Side-chain swaps in a nanobody modelled against UPF0235 protein BWZ02_01255

The target is BWZ02_01255, a bacterial protein of the UPF0235 family. Its site consists mainly of β-strands and an adjoining loop, with a hydrophobic patch bordered by histidines and charged residues. The binder is a 117-residue nanobody, numbered sequentially rather than by an antibody scheme. All structures and binding outcomes here come from computation, and none has been measured.

Target sequence: MSTSPNPAAANTPAWLRPHSNGVLLRLHVQPRAGRTEVCGEFGDRLKLRVAGPPVDNKANREIIAFLAKALAVSRGEITIVRGETGRDKDVLAHGVTAAAAAAALRT

Starting nanobody: QVQLQESGGGLVQAGGSLRLSCAASGSISSDTLLGWYRQAPGKQRELVAVIAEDKTHYADSVKGRFTISRDNAKNTVYLQMDSLRPEDTAVYYCNALDFEPDFEDYWGQGTQVTVSS

Predicted structure:
């Protein structure tokens, strides 16, 4: 019988789930900020302020760039899979563990 | 509860095409994220394509060659694979992610695709 805690049940934030060889991130995005930064939680989502206007996919490119840097993965490992035009977004990030992603994005 | 069954894999020459199908048994809502992943020997499973709310996304390595689609009447998601290369050789897995009422993550058993040079 394992004595290790279950990360999904005990230590995994509501906005983060292990998925395949990476994580699913659930975001609430606020564009038109002066800089891109994590701003705590918004319900069961991680709140992210995003630099620049919400036009021509600029916000989405900024989100991808920010997450790639924060998670130390290439931009190709970051995929907005849901909510591409909305404020609530679901993002797949490959090549990062749930523990590393939680540590990198903690508020 | 959802069960996923892949089909359509096989052996094909480089430059050829295959169409994978994934039939779901059970209810799939419009909010379900459907996708294809692949795993080559000795490598980690990687995203190939996903589809949600008529939006699609593809891994860079397959853009322009693969097309994901869904048929809601048949409860089926497809992956059309064109211009196949030996590096596309992998087991391909169908995935369904439900977000409501609870987060649920369903996987198929996989179908082998082998692309010979």
């Amino acid at each position: 019988m394992s004595t290790s805690p279950n990360p999904a049940a005990a230590n995994t934030p509501a906005w983060l789930r292990p998925h395949s060889n990476g994580v699913l991130l659930r975001l609430h995005v606020q564009p038109r900020a002066g800089r891109t930064e994590v701003c705590g939680e918004f319900g069961d989502r991680l709140k992210l302020r995003v630099a620049g206007p919400p036009v021509d996919n600029k916000a989405n490119r900024e989100i991808i760039a920010f997450l790639a840097k924060a998670l130390a993965v290439s931009r190709g490992e970051i995929t907005i899979v849901r909510g591409e035009t909305g404020r609530d977004k679901d993002v797949l990030a490959h090549g990062v563990t749930a523990a590393a992603a939680a540590a990198a994005l903690r508020t | 509860q959802v069960q996923l069954q892949e089909s359509g894999g096989g052996l094909v020459q480089a430059g050829g095409s295959l169409r994978l199908s994934c039939a779901a048994s059970g209810s799939i809502s419009s909010d379900t994220l459907l996708g294809w992943y692949r795993q080559a020997p000795g490598k980690q499973r990687e995203l190939v394509a996903v589809i949600a709310e008529d939006k699609t996304h593809y891994a860079d390595s397959v853009k322009g060659r693969f097309t994901i689609s869904r048929d809601n009447a048949k409860n089926t998601v497809y992956l059309q694979m064109d211009s196949l290369r030996p590096e596309d050789t992998a087991v391909y897995y169908c995935n369904a992610l439900d977000f409501e009422p609870d987060f649920e993550d369903y996987w198929g058993q996989g179908t082998q695709v082998t692309v010979s040079s």

At the outset, the nanobody's framework lies against target His19, Asn21 and His94, its CDR1 and CDR2 loops meet Val81, and CDR3 reaches Leu24. Each mutant is compared with the baseline, the best design up to that point. Swaps are always in the nanobody.

Lys55→Trp alters a CDR2 residue that only grazes target Glu84. This mutant is predicted to bind more loosely, and the baseline stands. The model cannot place it reliably, so the cause is uncertain, though a bulky ring may be ill suited to this acidic edge.

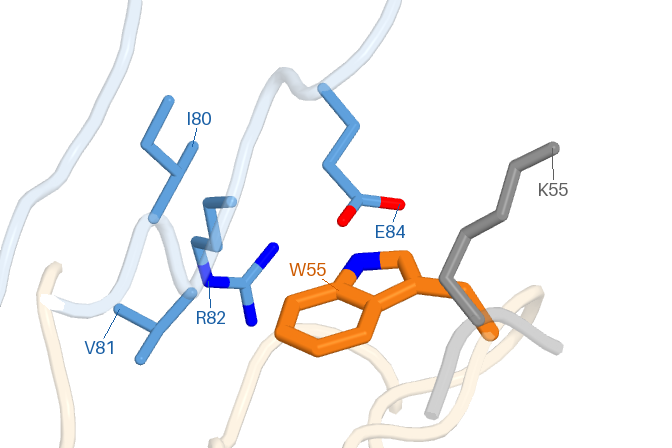
Lys55→Trp near target Val81, Arg82 and Glu84, with the old side chain gray, the new one orange and target residues blue. Here and below, any dashes link polar atoms that lie close in one sampled model; a bond that most other predictions lack is treated as absent in the text.

Phe99→Ile replaces a CDR3 ring resting on target Leu24, Arg82 and Asp90. The mutant outperforms the baseline in predicted binding and is carried forward. Ile99 keeps Leu24 and Asp90 and trades Arg82 for Arg26, suggesting that a smaller aliphatic group fits this spot better than a flat ring.

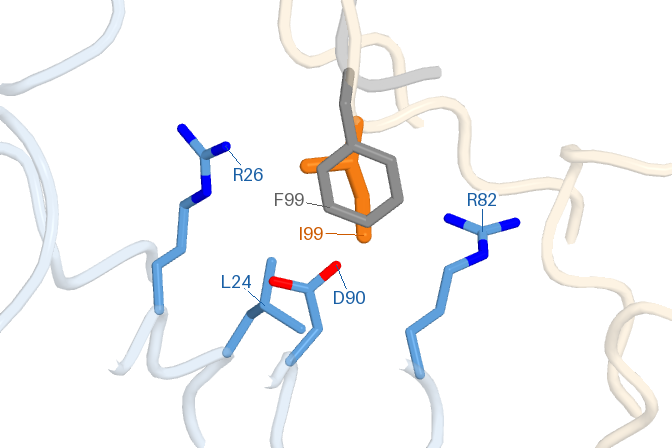
Phe99→Ile with target Leu24, Arg26, Arg82 and Asp90.

Ala52→Leu enlarges a CDR2 side chain that scarcely reaches target Val81. It seems from the model that this mutant binds more strongly, and it becomes the baseline. Leu52 lies against target Arg82, probably burying some of the hydrocarbon stem that alanine is too short to cover.

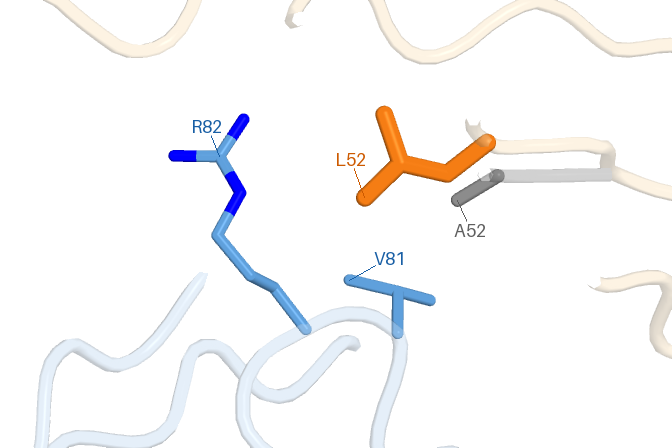
Ala52→Leu with target Val81 and Arg82.

Lys55→Ile/Phe103→Trp changes a lysine now salt-bridged to target Glu84 and a CDR3 ring lying on Arg17 and Leu24. Relative to the baseline, the pair is predicted to disfavor complex formation strongly. No dependable pose emerges. The lost charge or the larger ring could be responsible, but their effects cannot be separated.

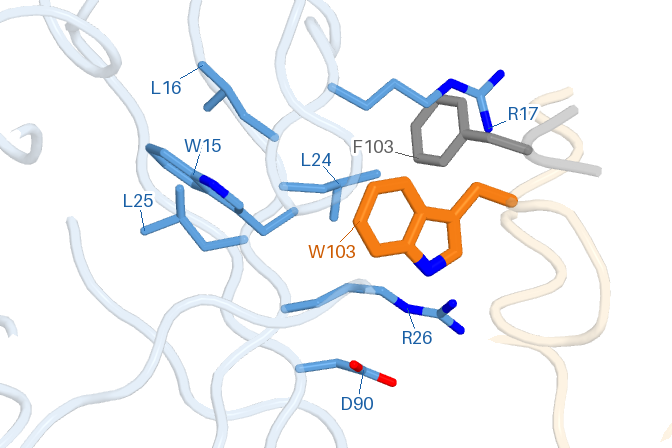
Phe103→Trp with target Trp15, Arg17, Leu24 and Arg26.

Leu33→Phe/Glu100→Asp alters a CDR1 leucine touching target Val81 and Leu92, and shortens a CDR3 acid paired with Arg26. Predicted binding is far looser, and the model settles on no clear arrangement. Crowding at 33 and reduced reach at 100 are both plausible causes.

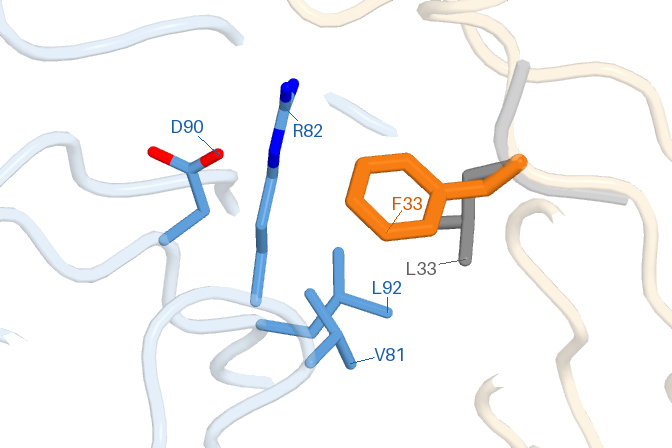
Leu33→Phe with target Val81, Arg82, Asp90 and Leu92.

Pro101→Glu puts an acid at a CDR3 position with no lasting target contact. The mutant underperforms the baseline in predicted binding. Glu101 sits close to target Asp44, nanobody Glu100 switches from Arg26 to Arg82, and the Lys55 bridge to target Glu84 disappears. Repulsion from Asp44 may contribute in this pose.

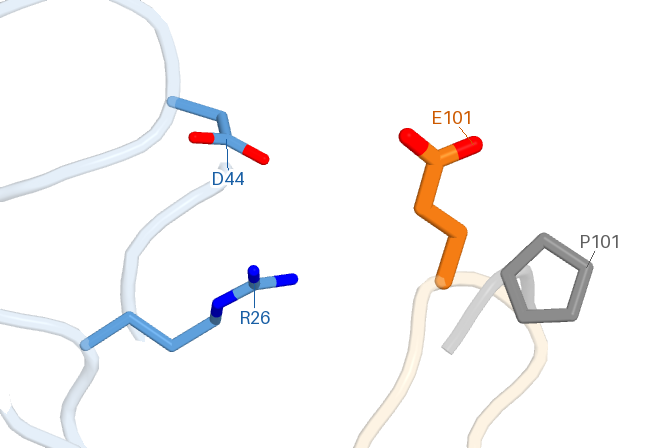
Pro101→Glu with target Arg26 and Asp44.

Ile99→Leu moves the branch point of a side chain touching target Leu24 and Asp90. The mutant appears in the model to bind about as strongly as the baseline, so isoleucine stays. Leu99 holds Leu24 and exchanges Asp90 for Arg82, while nanobody Glu100 also shifts from Arg26 to Arg82. These look like even trades.

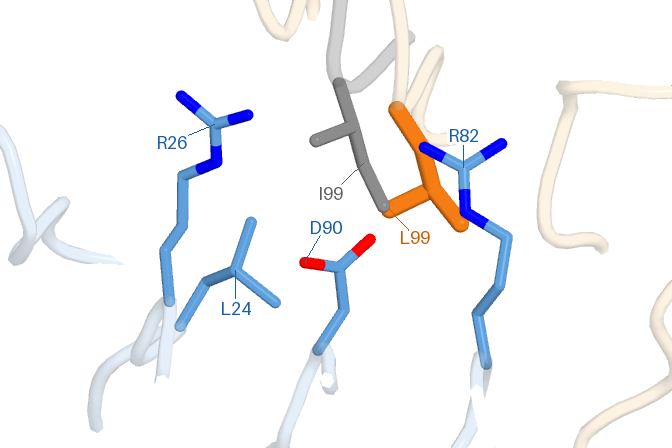
Ile99→Leu with target Leu24, Arg26, Arg82 and Asp90.

Leu97→Phe/Pro101→Glu combines a ring in place of the CDR3 leucine on target His19 with the acid at the uncontacted proline. Relative to the baseline, the pair is predicted to favor complex formation, and both swaps are kept. The pose shifts: Phe97 spans target Pro18, His19 and Leu24, the Glu101 backbone hydrogen-bonds to Arg17, and framework Arg45 forms a new hydrogen bond to target Asn21. Since Glu101 alone fared worse, the broader ring probably drives or enables the gain, although it is not tested alone.

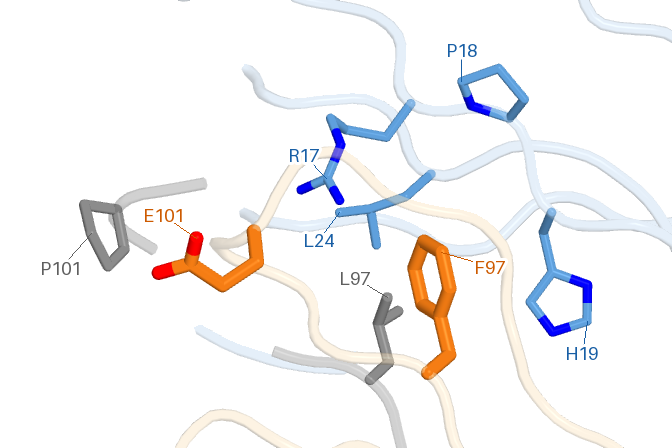
Leu97→Phe/Pro101→Glu with target Arg17, Pro18, His19 and Leu24.

Leu33→Arg introduces a charge where leucine rests on target Val81. The mutant is computed to bind far more loosely. It adopts a different pose, with Arg33 bonding to the backbone of target Gly76 and pairing with Glu77. The hydrophobic patch likely cannot accommodate the long, charged group, and the new polar contacts do not compensate.

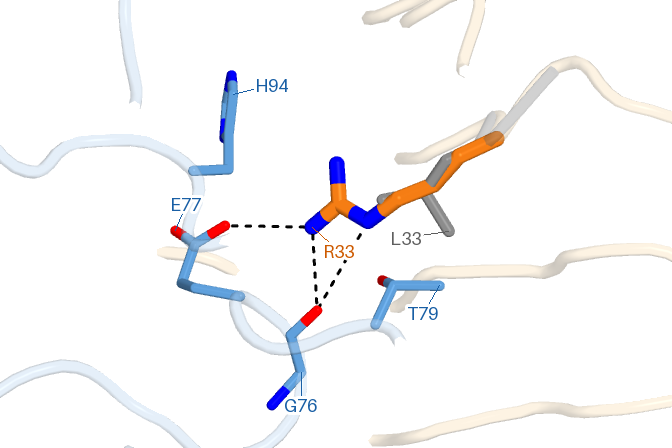
Leu33→Arg with target Gly76, Glu77, Thr79 and His94, the old binder laid onto the new pose.

Glu101→Tyr replaces the residue whose backbone bonds to target Arg17. This mutant falls short of the baseline in predicted binding. Tyr101 finds no stable partner, and neighbouring Asp102 loses its salt bridge to Arg17. In this pose, glutamate may help hold the acidic loop against the arginine.

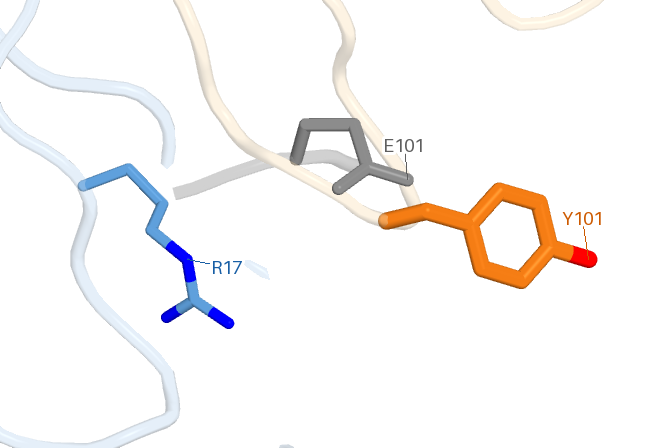
Glu101→Tyr with target Arg17.

Asp105→Ala trims a CDR3 acid that touches target His19 and hydrogen-bonds to both the side chain and backbone of Ser20. The model suggests much weaker binding than the baseline. Ala105 makes no consistent contact, and framework Trp107 and Arg45 lose their bonds to target Ser20 and Asn21. The carboxylate seems to secure the nanobody against this loop.

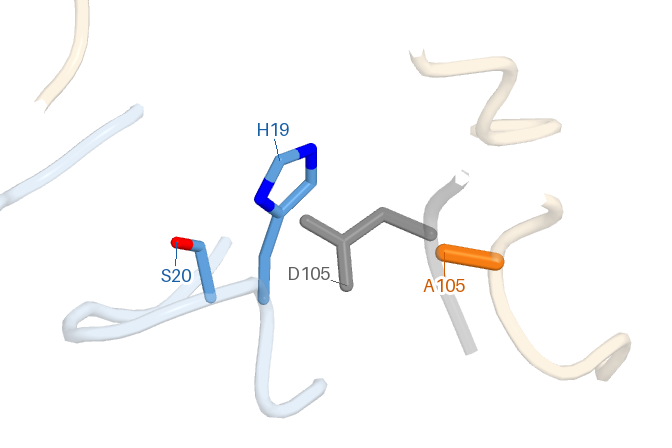
Asp105→Ala with target His19 and Ser20.

Glu53→Tyr/His57→Asn changes two CDR2 residues, one salt-bridged to target Arg82 and the other resting on Thr79. Relative to the baseline, complex formation is predicted to be heavily disfavored. The mutant cannot be positioned with confidence, and this comparison does not show which swap is responsible.

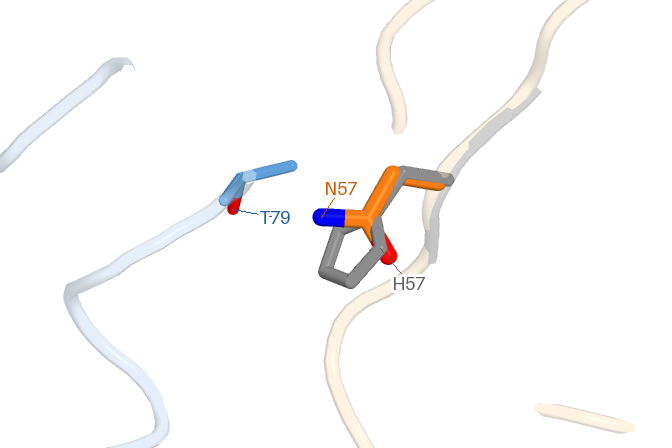
His57→Asn with target Thr79, the mutant laid onto the earlier design's pose.

Glu104→His alters a CDR3 residue that leans on Thr3 near the target's N-terminus. Predicted binding is looser. His104 has no persistent contact, nanobody Asp105 leaves target His19 and bonds to the Ser4 backbone, and Asp98 loses its backbone bond to Arg17. Removing the acid may unsettle the loop around it.

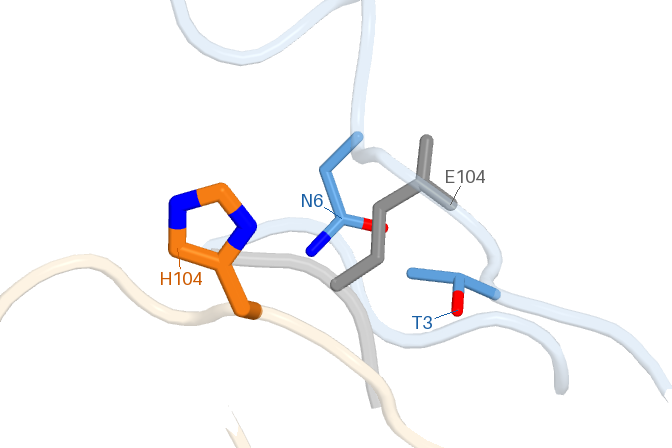
Glu104→His with target Thr3 and Asn6.

Leu33→Met/Glu100→Leu replaces the leucine on target Val81 and an acid that bridges Arg26 and Arg82 while lying near Asp90. The mutant trails the baseline by a wide margin in predicted binding. Met33 touches Leu92 instead of Val81, and Leu100 merely brushes Arg17 and Arg26. The lost salt bridges are a plausible cause, but the methionine may matter too.

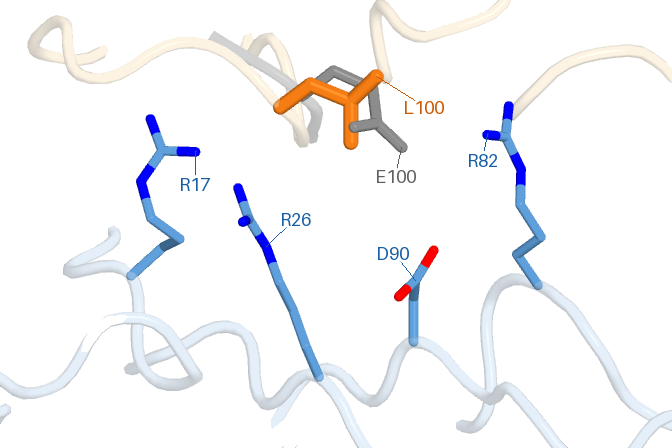
Glu100→Leu with target Arg17, Arg26, Arg82 and Asp90.

Leu33→Phe, now on its own, places a ring where leucine meets target Val81. It seems from the model that the mutant binds far less strongly, and no trustworthy pose results. Hydrophobicity alone is apparently insufficient here, and the patch probably requires leucine's size and shape.

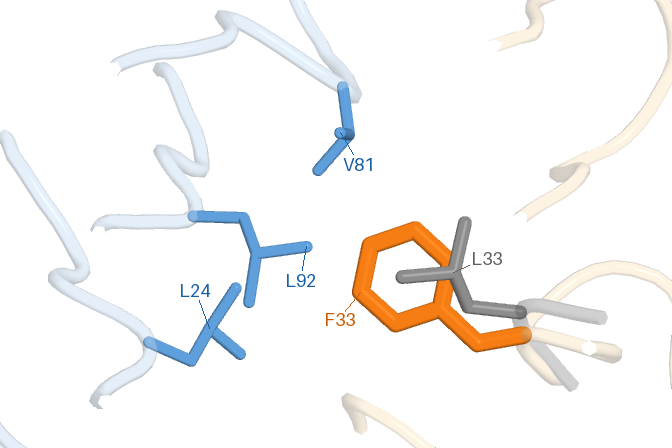
Leu33→Phe with target Leu24, Val81 and Leu92.

His57→Asn singly replaces the ring lying on target Thr79. Relative to the baseline, the swap is predicted to disfavor the complex sharply. Asn57 still touches Thr79 and even hydrogen-bonds to it, so local contacts do not explain the drop. Elsewhere, nanobody Arg45 and Asn95 lose bonds to target Asn21 and His19, hinting that histidine helps set the overall seating.

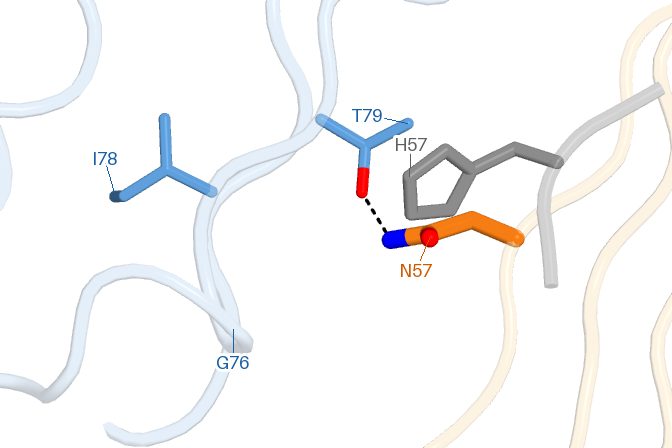
His57→Asn with target Gly76, Ile78 and Thr79.

Asp105→Trp puts a large ring in place of the acid that touches target His19 and bonds to Ser20. The mutant is expected to bind much more loosely. Trp105 covers Pro18, His19 and Ser20, but the hydrogen bonds to Ser20 are gone, as is the framework bond to Asn21. Taken with the alanine result, this suggests that polar bonding matters more here than bulk.

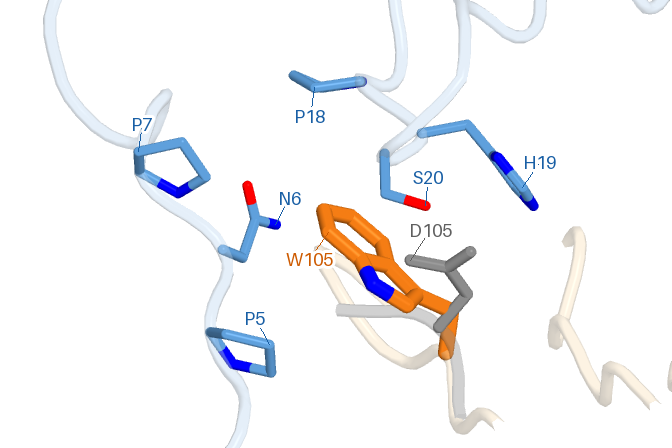
Asp105→Trp with target Pro18, His19 and Ser20.

Ile99→Leu returns on the baseline carrying Phe97 and Glu101, where isoleucine touches target Leu24 and Arg82 and its backbone bonds to Arg17 and Arg26. The mutant surpasses the baseline in predicted binding and is adopted. Leu99 retains Leu24, Arg82 and the Arg26 bond and also reaches Val81, although its Arg17 bond and the bridge from nanobody Glu53 to Arg82 are lost. The shifted pose may be what brings Val81 within reach, which would explain why the same swap was neutral before.

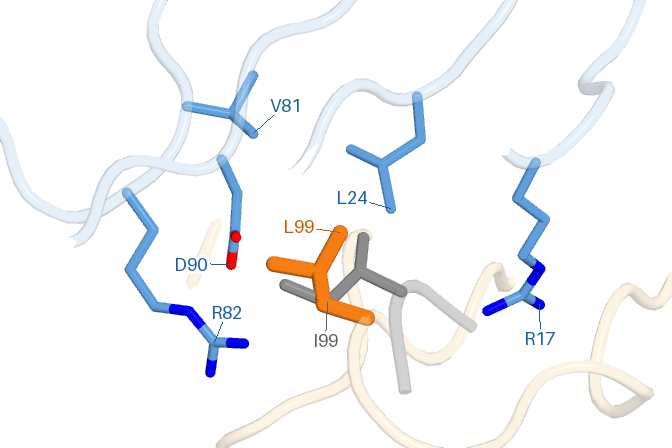
Ile99→Leu with target Arg17, Leu24, Val81, Arg82 and Asp90.

Lys55→Met/Glu100→Val removes the charges of a lysine skimming target Glu84 and a glutamate paired with Arg82 near Asp90. The model indicates weaker binding, and the baseline is retained. Met55 gains contact with Val81, while Val100 only skirts Arg17 and Arg26. The lost salt bridge may outweigh the added packing, though neither swap is isolated.

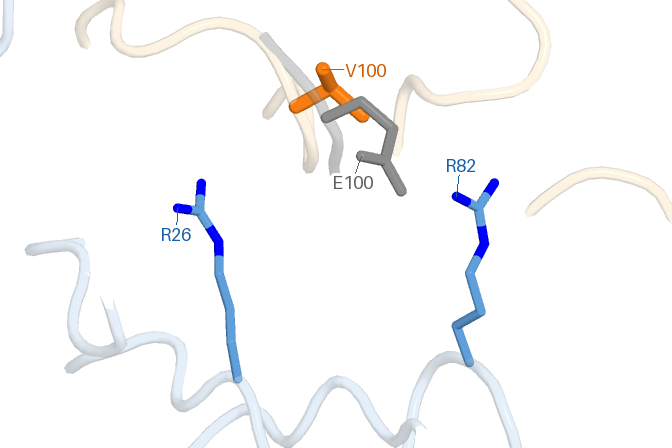
Glu100→Val with target Arg26 and Arg82.

The best design overall carries Ala52→Leu/Leu97→Phe/Phe99→Leu/Pro101→Glu. It is predicted to bind far better than the starting nanobody, with a confidently modelled interface.

Final nanobody: QVQLQESGGGLVQAGGSLRLSCAASGSISSDTLLGWYRQAPGKQRELVAVILEDKTHYADSVKGRFTISRDNAKNTVYLQMDSLRPEDTAVYYCNAFDLEEDFEDYWGQGTQVTVSS

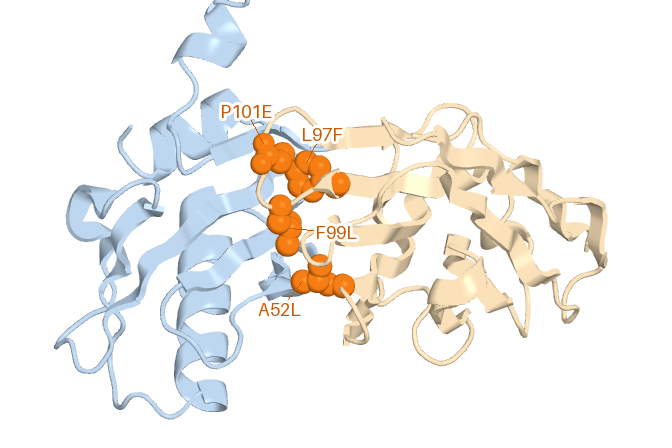
The final complex, with the target pale blue, the nanobody pale orange and side chains that differ from the start as orange spheres.

Against this target, the predictions favor well-fitted hydrophobic side chains at the centre of the site: nanobody Leu33 on target Val81 and Leu92, Leu52 along Arg82, and Leu99 across Leu24 and Val81. They also favor Phe97 over target His19 and Leu24, together with Glu101. Around this centre they favor an acidic CDR3, with Glu101, Asp102 and Glu104 near target Arg17, Asp105 at His19 and Ser20, and probably Glu100 at Arg82, although that position is only changed alongside others. Nanobody His57 is best left on target Thr79, and framework Tyr37, Arg45, Leu47 and Trp107, none of them varied, complete the interface at target His19, Ser20, Asn21 and His94. The predictions disfavor a ring or a positive charge at nanobody position 33, tryptophan at 55, asparagine at 57, loss of the acids at 101, 104 or 105, and an added acid that ends up beside target Asp44.